Q: What surface of the target does this minibinder cover?

A: The target is a reverse transcriptase zinc-binding domain-containing protein from Eubrachyura. The binder's two helices cover a mostly helical surface, where leucines and a tryptophan lie among charged and polar side chains. All structures and binding changes here come from computer modelling, not measurement.

Q: Here is the target: MTTDLTDSLTNLQTTCNRHWDTELTDALQYTSLGRIRHDTRHHWWTHSPSRALDTAVTRLRIGHTRLNAHLHKLGMTDDPHCPWCPTYLDTPEHLLLQCPRHHSHRTALLQSLYPLLLRRPTLADLLGGSPDPGLAFKILKHTRTFLQKSGQLHRI

And the starting binder: SLARLFRRLAEFLEHSARVRESLIAMIRANPGDRAYIDLALESKREFNRIFNFMKRRIVAEARREQ

Structure prediction before any mutation:
Amino acid sequence: MTTDLTDSLTNLQTTCNRHWDTELTDALQYTSLGRIRHDTRHHWWTHSPSRALDTAVTRLRIGHTRLNAHLHKLGMTDDPHCPWCPTYLDTPEHLLLQCPRHHSHRTALLQSLYPLLLRRPTLADLLGGSPDPGLAFKILKHTRTFLQKSGQLHRI
Amino acid sequence: SLARLFRRLAEFLEHSARVRESLIAMIRANPGDRAYIDLALESKREFNRIFNFMKRRIVAEARREQ
């Protein structure tokens, strides 16, 4: 009975990995063949020098992080709260905009963004949601600095 | 309960499919940018780590409930 369940779950996993492998292989071939057709207009978010910093913004945008609220949803932890704010969920919004543990770095972020926005930024702003690519790029640069200086990349 | 663990697995699979689709779209739209390729490979590894964790929990719970 449990052996049949294990086999079924393993088959499901194998099917999912085949989807990953097939679609990655297809996309990589397209990428190689498509170098001439490269469209720089879709690169409004720029890469930082750190590979970890490059991927952190994308993880936040797609909701695929190691923050406790997300891990709790997946059953990987019993506690969905911020490690320093035990009554607040450990979400991207809490990390970037609320948690007092990062106050000095948040103050620097907000001071850098005020001339660009003239208002308090939203989570969408911080993750490159502006329709103006130049503005989105400038904001993303400051968001990256916050993530680096706060030492929180390992949790993204 | 076993039912709850299966619901979490289903939600995880749906989430993982959205992540895969998003990253594949980003790779196709940004052919000179290895960051999305690297993240997709990392996300596949993370998918398998999480799936194995959930599989162990599901099998263990099934044994307890017989």
């Amino acid at each position: 009975m449990t052996t049949d369940l294990t086999d079924s779950l393993t088959n499901l996993q194998t099917t999912c990995n085949r989807h990953w492998d097939t679609e990655l292989t297809d996309a990589l071939q397209y990428t190689s063949l498509g170098r001439i057709r490269h469209d720089t207009r879709h690169h409004w978010w720029t890469h930082s020098p750190s590979r970890a910093l490059d991927t952190a913004v994308t993880r936040l945008r797609i909701g695929h992080t190691r923050l406790n609220a997300h891990l709790h949803k997946l059953g990987m932890t019993d506690d969905p709260h911020c490690p320093w704010c035990p009554t607040y969920l450990d979400t991207p919004e809490h990390l970037l905009l609320q948690c007092p543990r990062h106050h000095s770095h948040r103050t620097a972020l907000l001071q850098s963004l005020y001339p660009l926005l003239l208002r308090r930024p939203t989570l969408a702003d911080l993750l490159g949601g502006s329709p103006d690519p130049g503005l989105a790029f400038k904001i993303l640069k400051h968001t990256r600095t916050f993530l680096q200086k706060s030492g929180q990349l390992h949790r993204i | 309960s076993l039912a709850r663990l299966f619901r979490r697995l289903a939600e995880f699979l749906e989430h993982s499919a959205r992540v895969r689709e998003s990253l594949i779209a980003m790779i196709r739209a940004n052919p000179g940018d290895r960051a999305y390729i690297d993240l997709a490979l990392e996300s596949k590894r993370e998918f398998n780590r999480i799936f194995n964790f959930m599989k162990r929990r599901i099998v263990a719970e099934a044994r307890r409930e017989q």

The first candidate swaps the binder's Phe51 to Leu. The ring rests against the target's Leu9, Leu12 and Gln13. What happens?

A: Predicted binding is about the same. Leucine keeps only the Gln13 contact, so the ring's extra reach seems dispensable. The starting binder remains the working design.

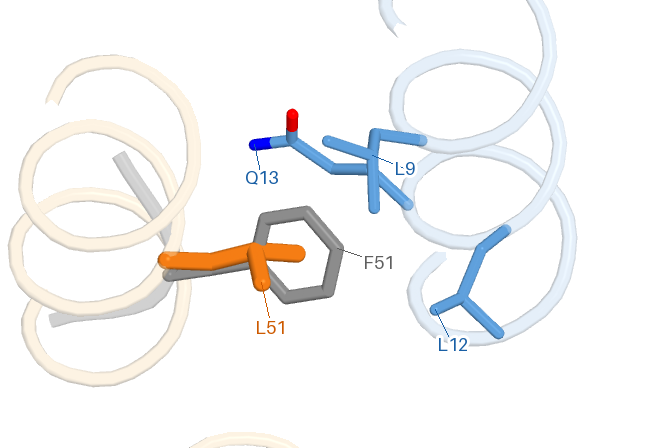
Phe51 to Leu beside Leu9, Leu12 and Gln13, with the old side chain gray, the new one orange and target residues blue. Only one of the repeated predictions is pictured each time, with dashes for its possible hydrogen bonds; some don't hold up in repeat predictions, and the text doesn't count them.

Q: What about Arg8 to Gln, where the arginine lies against the target's Gly75?

A: That is predicted to improve binding, and Gln8 joins the working design. It only grazes the target's Lys73, Leu74 and Gly75, while the binder's Ser43 gains a hydrogen bond to target His64. Removing a positive charge near Lys73 may help.

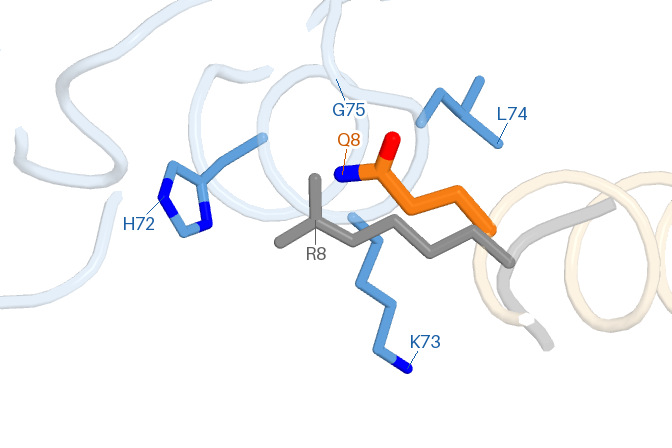
Arg8 to Gln near the target's Lys73, Leu74 and Gly75.

Q: Take Val19 to Ala, Leu23 to Pro and Ser43 to Ala together. Val19 touches the target's His64, Leu23 its Ile62, and Ser43 both Trp20 and His64.

A: Predicted binding is weaker, so they are dropped. The binder shifts, Ala19's backbone bonds to target Arg61, and the binder's His15 loses its hydrogen bonds to target His64 and His70. Proline may distort the first helix, though the smaller alanines could also contribute.

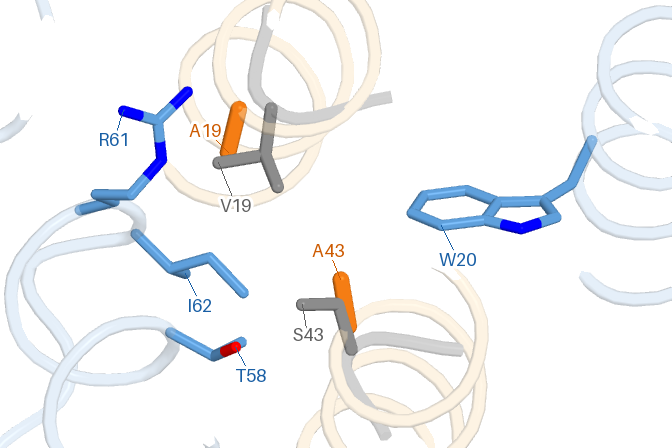
Ser43 to Ala and Val19 to Ala near the target's Trp20, Arg61 and Ile62, with the old binder laid onto the new pose.

Q: And Ile37 to Ser, at the contact with the target's Leu28?

A: It makes little predicted difference and is not kept. Serine hardly reaches Leu28, but the binder's Ile27 and Leu41 pick up nearby packing, which may compensate.

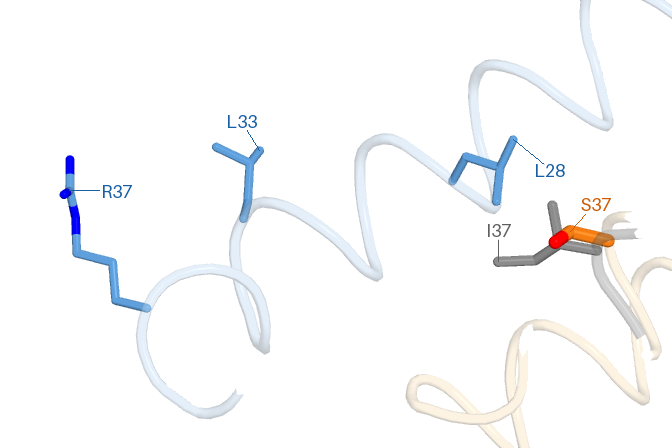
Ile37 to Ser near the target's Leu28, Leu33 and Arg37.

Q: Suppose we swap Met26 to Leu and Ala40 to Tyr. Met26 sits on the target's Thr58, and Ala40 brushes its Trp20 and Leu24.

A: Predicted binding holds level, and neither is adopted. Tyr40 packs against both partners and hydrogen-bonds to Trp20's backbone, but Leu26 nearly loses Thr58 and other first-helix contacts lapse. Gains and losses may cancel.

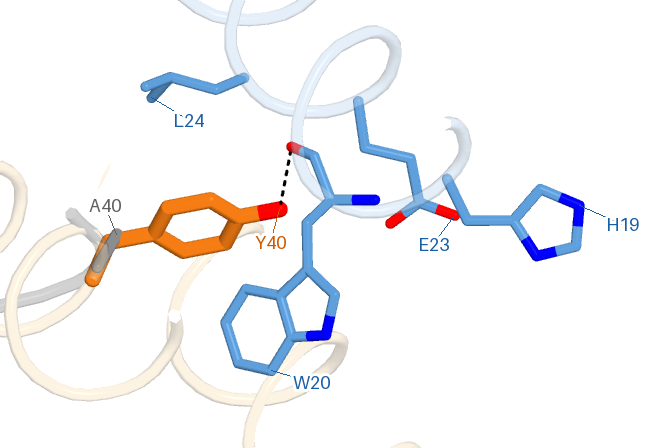
Ala40 to Tyr beside the target's Trp20 and Leu24.

Q: How about Val19 to Ile, Glu42 to Phe and Lys44 to Gln? On the target, Val19 meets His64, Glu42 pairs with Arg59 and Arg66, and Lys44 pairs with Asp21 while touching Asn17 and Trp20.

A: They are predicted to impair binding severely and are discarded. The binder moves, putting Ile19 on target Ile62, Phe42 on Thr55 and Thr58, and Gln44 on Trp20. Losing the salt bridges is a likely cause, though no single swap can be blamed.

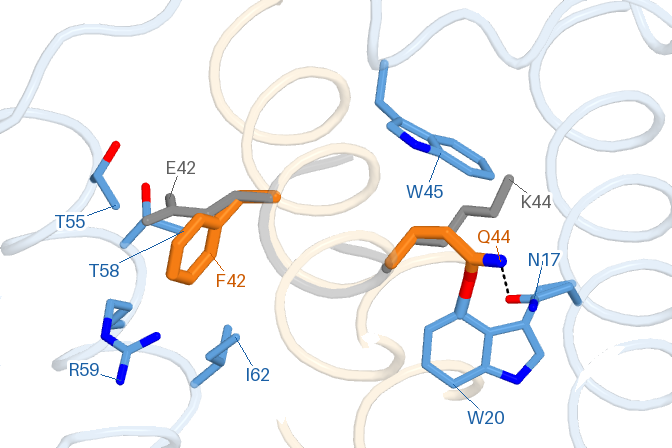
Glu42 to Phe and Lys44 to Gln near the target's Trp20, Thr55 and Arg59, with the old binder laid onto the new pose.

Q: Consider Ala40 to Lys, Lys44 to Tyr and Arg63 to His. Ala40 skims the target's Trp20 and Leu24, Lys44 bridges to Asp21, and Arg63 just reaches Thr2.

A: Predicted binding is far weaker, and none is retained. No reliable placement of the binder emerges, so contacts cannot explain it. Chemically, the set removes Asp21's partner and puts a charge beside a hydrophobic patch, either of which might hurt.

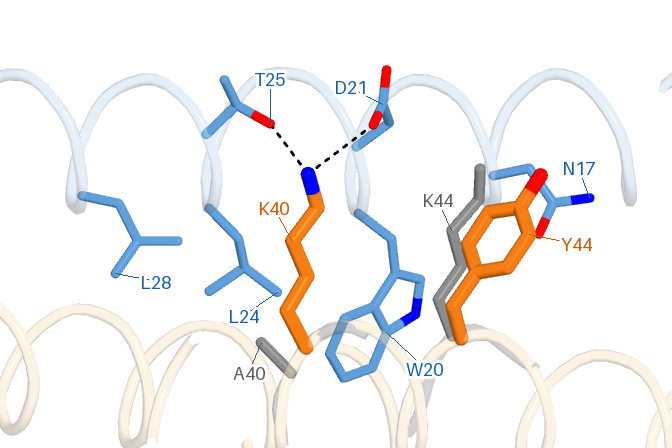
Lys44 to Tyr and Ala40 to Lys near the target's Trp20, Asp21 and Leu24.

Q: What of Arg28 to Gln, Phe47 to Tyr and Phe53 to Trp? These touch the target's Ala27, Cys16 and Met76, respectively.

A: The set is predicted to impair binding and is left behind. Gln28 has only glancing contact, Tyr47 trades Cys16 for target Trp20 and a hydrogen bond to His64, and Trp53 covers Gly75 and Met76. The larger rings may fit less well, but the contacts leave the cause unclear.

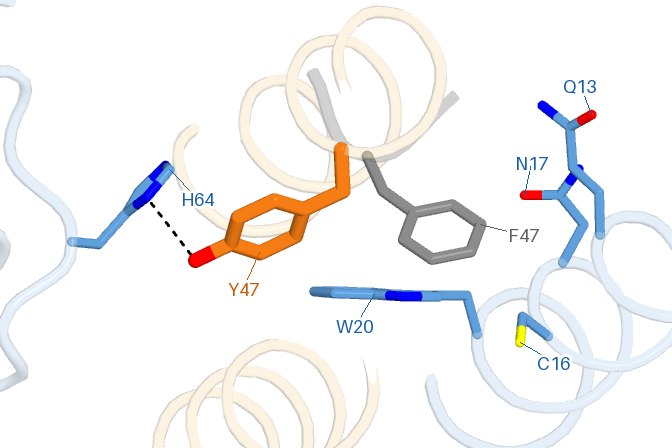
Phe47 to Tyr among the target's Cys16, Trp20 and His64.

Q: Say we swap Gln8 to Arg and Lys44 to Arg. Gln8 lightly meets the target's Lys73 to Gly75, and Lys44 engages Asn17, Trp20 and Asp21.

A: Predicted binding weakens, so the working design stands. Arg44 keeps the salt bridge and hydrogen-bonds to Asn17, while Arg8 returns to Gly75. Arg8 already fared worse than glutamine in a direct comparison, so that reversal could be explanation enough.

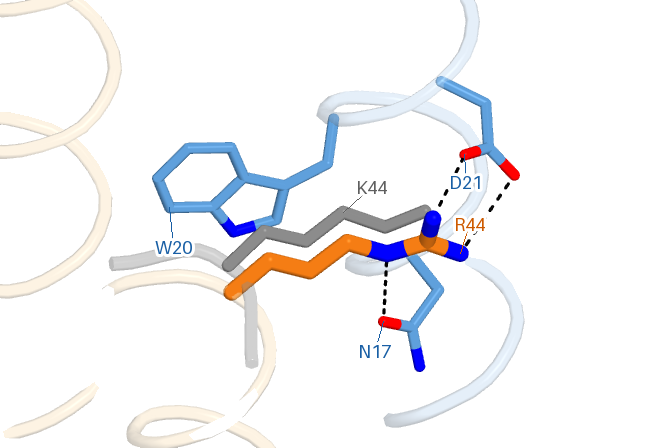
Lys44 to Arg beside the target's Asn17, Trp20 and Asp21.

Q: And Leu39 to Glu with Ile58 to Tyr? Leu39 nestles against the target's Thr55, Thr58 and Arg59, and Ile58 against Leu5 and Leu9.

A: Predicted binding is much weaker, and both are dropped. Glu39 forms a salt bridge with Arg59, but the binder's Glu42 loses its own, and Tyr58 keeps only Leu9. Packing seems to be sacrificed merely to give Arg59 a different partner.

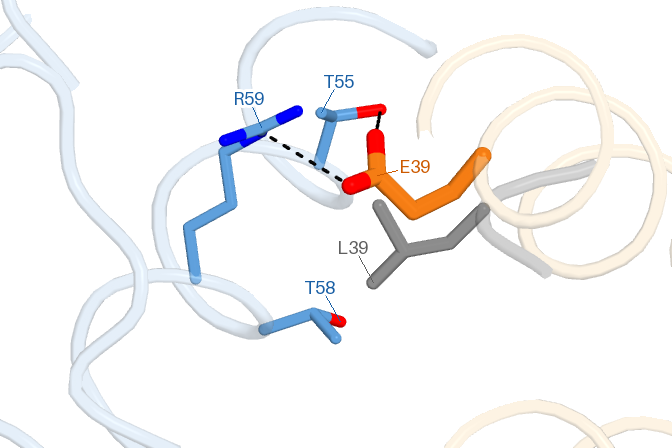
Leu39 to Glu beside the target's Thr55, Thr58 and Arg59.

Q: What if Leu39 to Glu, at that same patch, comes with Ala40 to Met, where alanine barely reaches the target's Trp20 and Leu24?

A: This pair is predicted to impair binding and is not kept. Met40 packs on both partners, Glu39 lies against target Ala52 and Thr55 without a salt bridge, and the binder's His15 loses its hydrogen bonds. Both Glu39 candidates suggest that leucine suits this spot better, though neither isolates it.

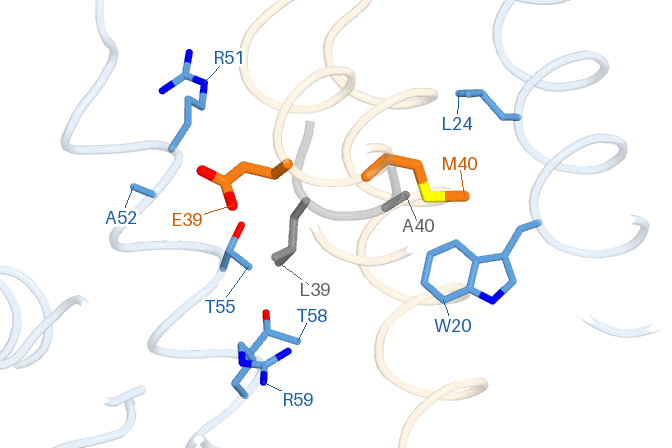
Leu39 to Glu and Ala40 to Met near the target's Trp20, Leu24, Ala52 and Thr55.

Q: How do Ser16 to Met and Lys55 to Glu fare? Ser16 grazes the target's Trp20, while Lys55 rests on Leu9 and hydrogen-bonds to Thr10 and Gln13.

A: Predicted binding is stronger, and both enter the working design. Met16 packs against target His64, and Glu55 keeps Leu9 without the hydrogen bonds. The binder's Ser43 also loses its bond to His64. Methionine's added packing may outweigh these losses, but the two swaps cannot be separated.

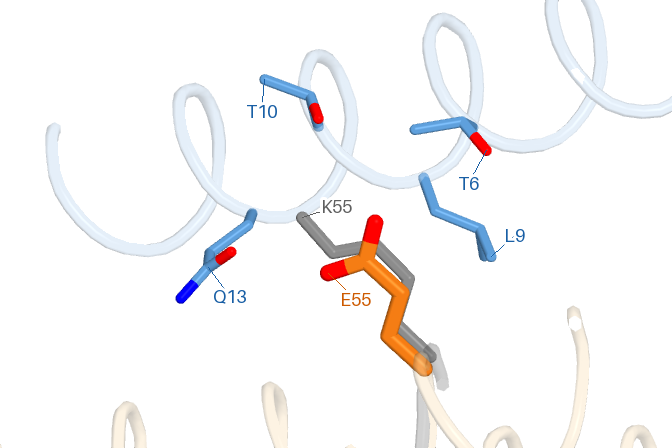
Lys55 to Glu near the target's Leu9, Thr10 and Gln13.

Q: What about Ile50 to Gln, where isoleucine scarcely contacts the target's Leu74 and Met76?

A: Predicted binding is essentially unchanged, so Ile50 stays. Gln50 packs on Met76 and the binder's His15 gains Leu74, while its Phe12, Phe53 and Met54 lose contacts there. The packing appears simply to be redistributed.

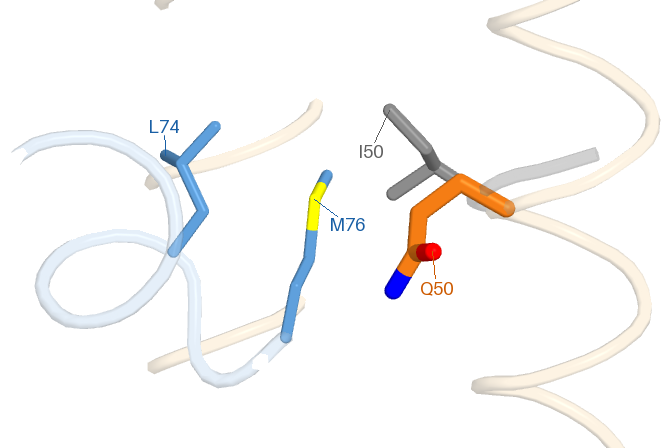
Ile50 to Gln beside the target's Leu74 and Met76.

Q: Take Gly32 to Asp and Glu46 to Asp. Gly32 has no lasting partner, while Glu46 pairs with the target's Arg59 and Arg66 and hydrogen-bonds to His64.

A: They are predicted to impair binding and are set aside. Asp46 keeps Arg59 and His64 but loses Arg66, probably because it is a carbon shorter. Asp32 only brushes target Ser32, though replacing a flexible loop glycine could also cost something.

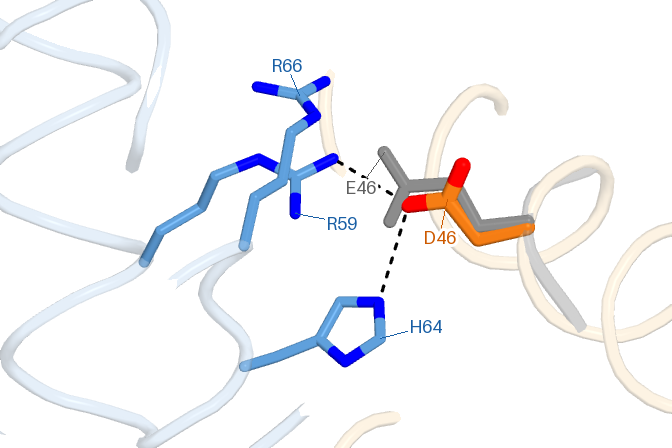
Glu46 to Asp beside the target's Arg59, His64 and Arg66.

Q: And Ser43 to Glu alone, where serine lies against the target's Trp20?

A: Predicted binding is far weaker, so serine stays. Glu43 gains a salt bridge to target Arg59 and a hydrogen bond to His64, yet the binder's Glu42 loses Arg59, and its Leu23 and Tyr36 lose packing. A third acid beside Glu42 and Glu46 probably crowds the site and competes with them.

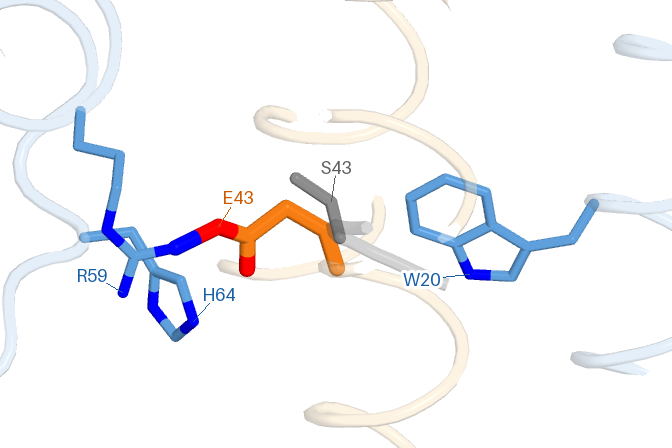
Ser43 to Glu among the target's Trp20, Arg59 and His64.

Q: What about Glu21 to Arg, Met54 to Gln and Arg63 to Glu? Glu21 has no regular partner, Met54 touches the target's Leu74, and Arg63 its Thr2.

A: The trio is predicted to improve binding and is carried forward. Gln54 hydrogen-bonds to Leu74's backbone, while Arg21 and Glu63 make no consistent target contact. That bond is a plausible reason, although the charge changes may also contribute.

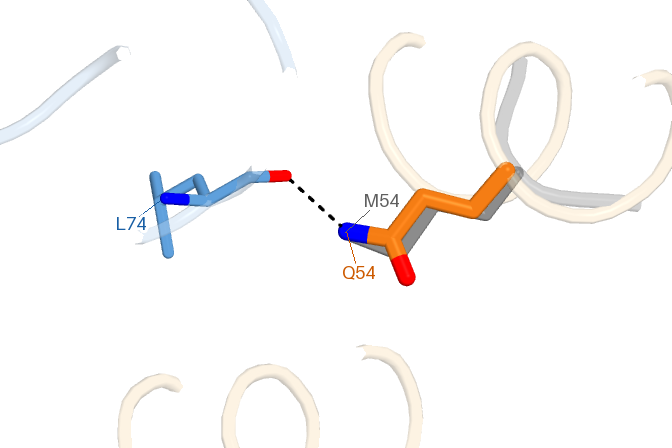
Met54 to Gln beside the target's Leu74.

Q: Which design comes out best overall?

A: That one, carrying the new Gln8, Met16, Arg21, Gln54, Glu55 and Glu63. Its predicted binding is far stronger than the starting binder's, with a confidently modelled interface.

Its sequence is: SLARLFRQLAEFLEHMARVRRSLIAMIRANPGDRAYIDLALESKREFNRIFNFQERRIVAEAEREQ

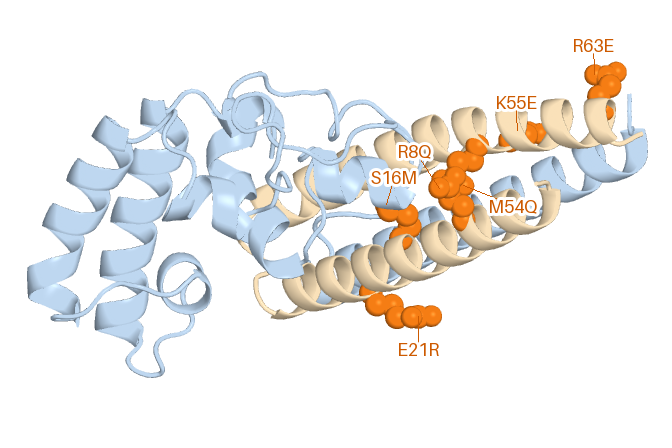
The whole final complex, with the target pale blue, the binder pale orange and side chains that differ from the start as orange spheres.

Q: So what does this target want from a binder?

A: The predictions favor long acids at binder positions 42 and 46 for the target's Arg59 and Arg66, and a positive side chain at 44 for its Asp21. They favor hydrophobic packing from the binder's Leu23, Leu39 and Ile58, with His15 and Met16 against target His64. Near the target's Leu74, they favor neutral, polar glutamines at binder positions 8 and 54. Most of these preferences are inferred from grouped swaps, while binder positions 37, 50 and 51 each tolerate a lone swap.

The predictions argue for keeping binder position 43 small, and against arginine at 8, proline within the first helix, and extra acids at 39 or 43, where a new salt bridge can displace an existing one.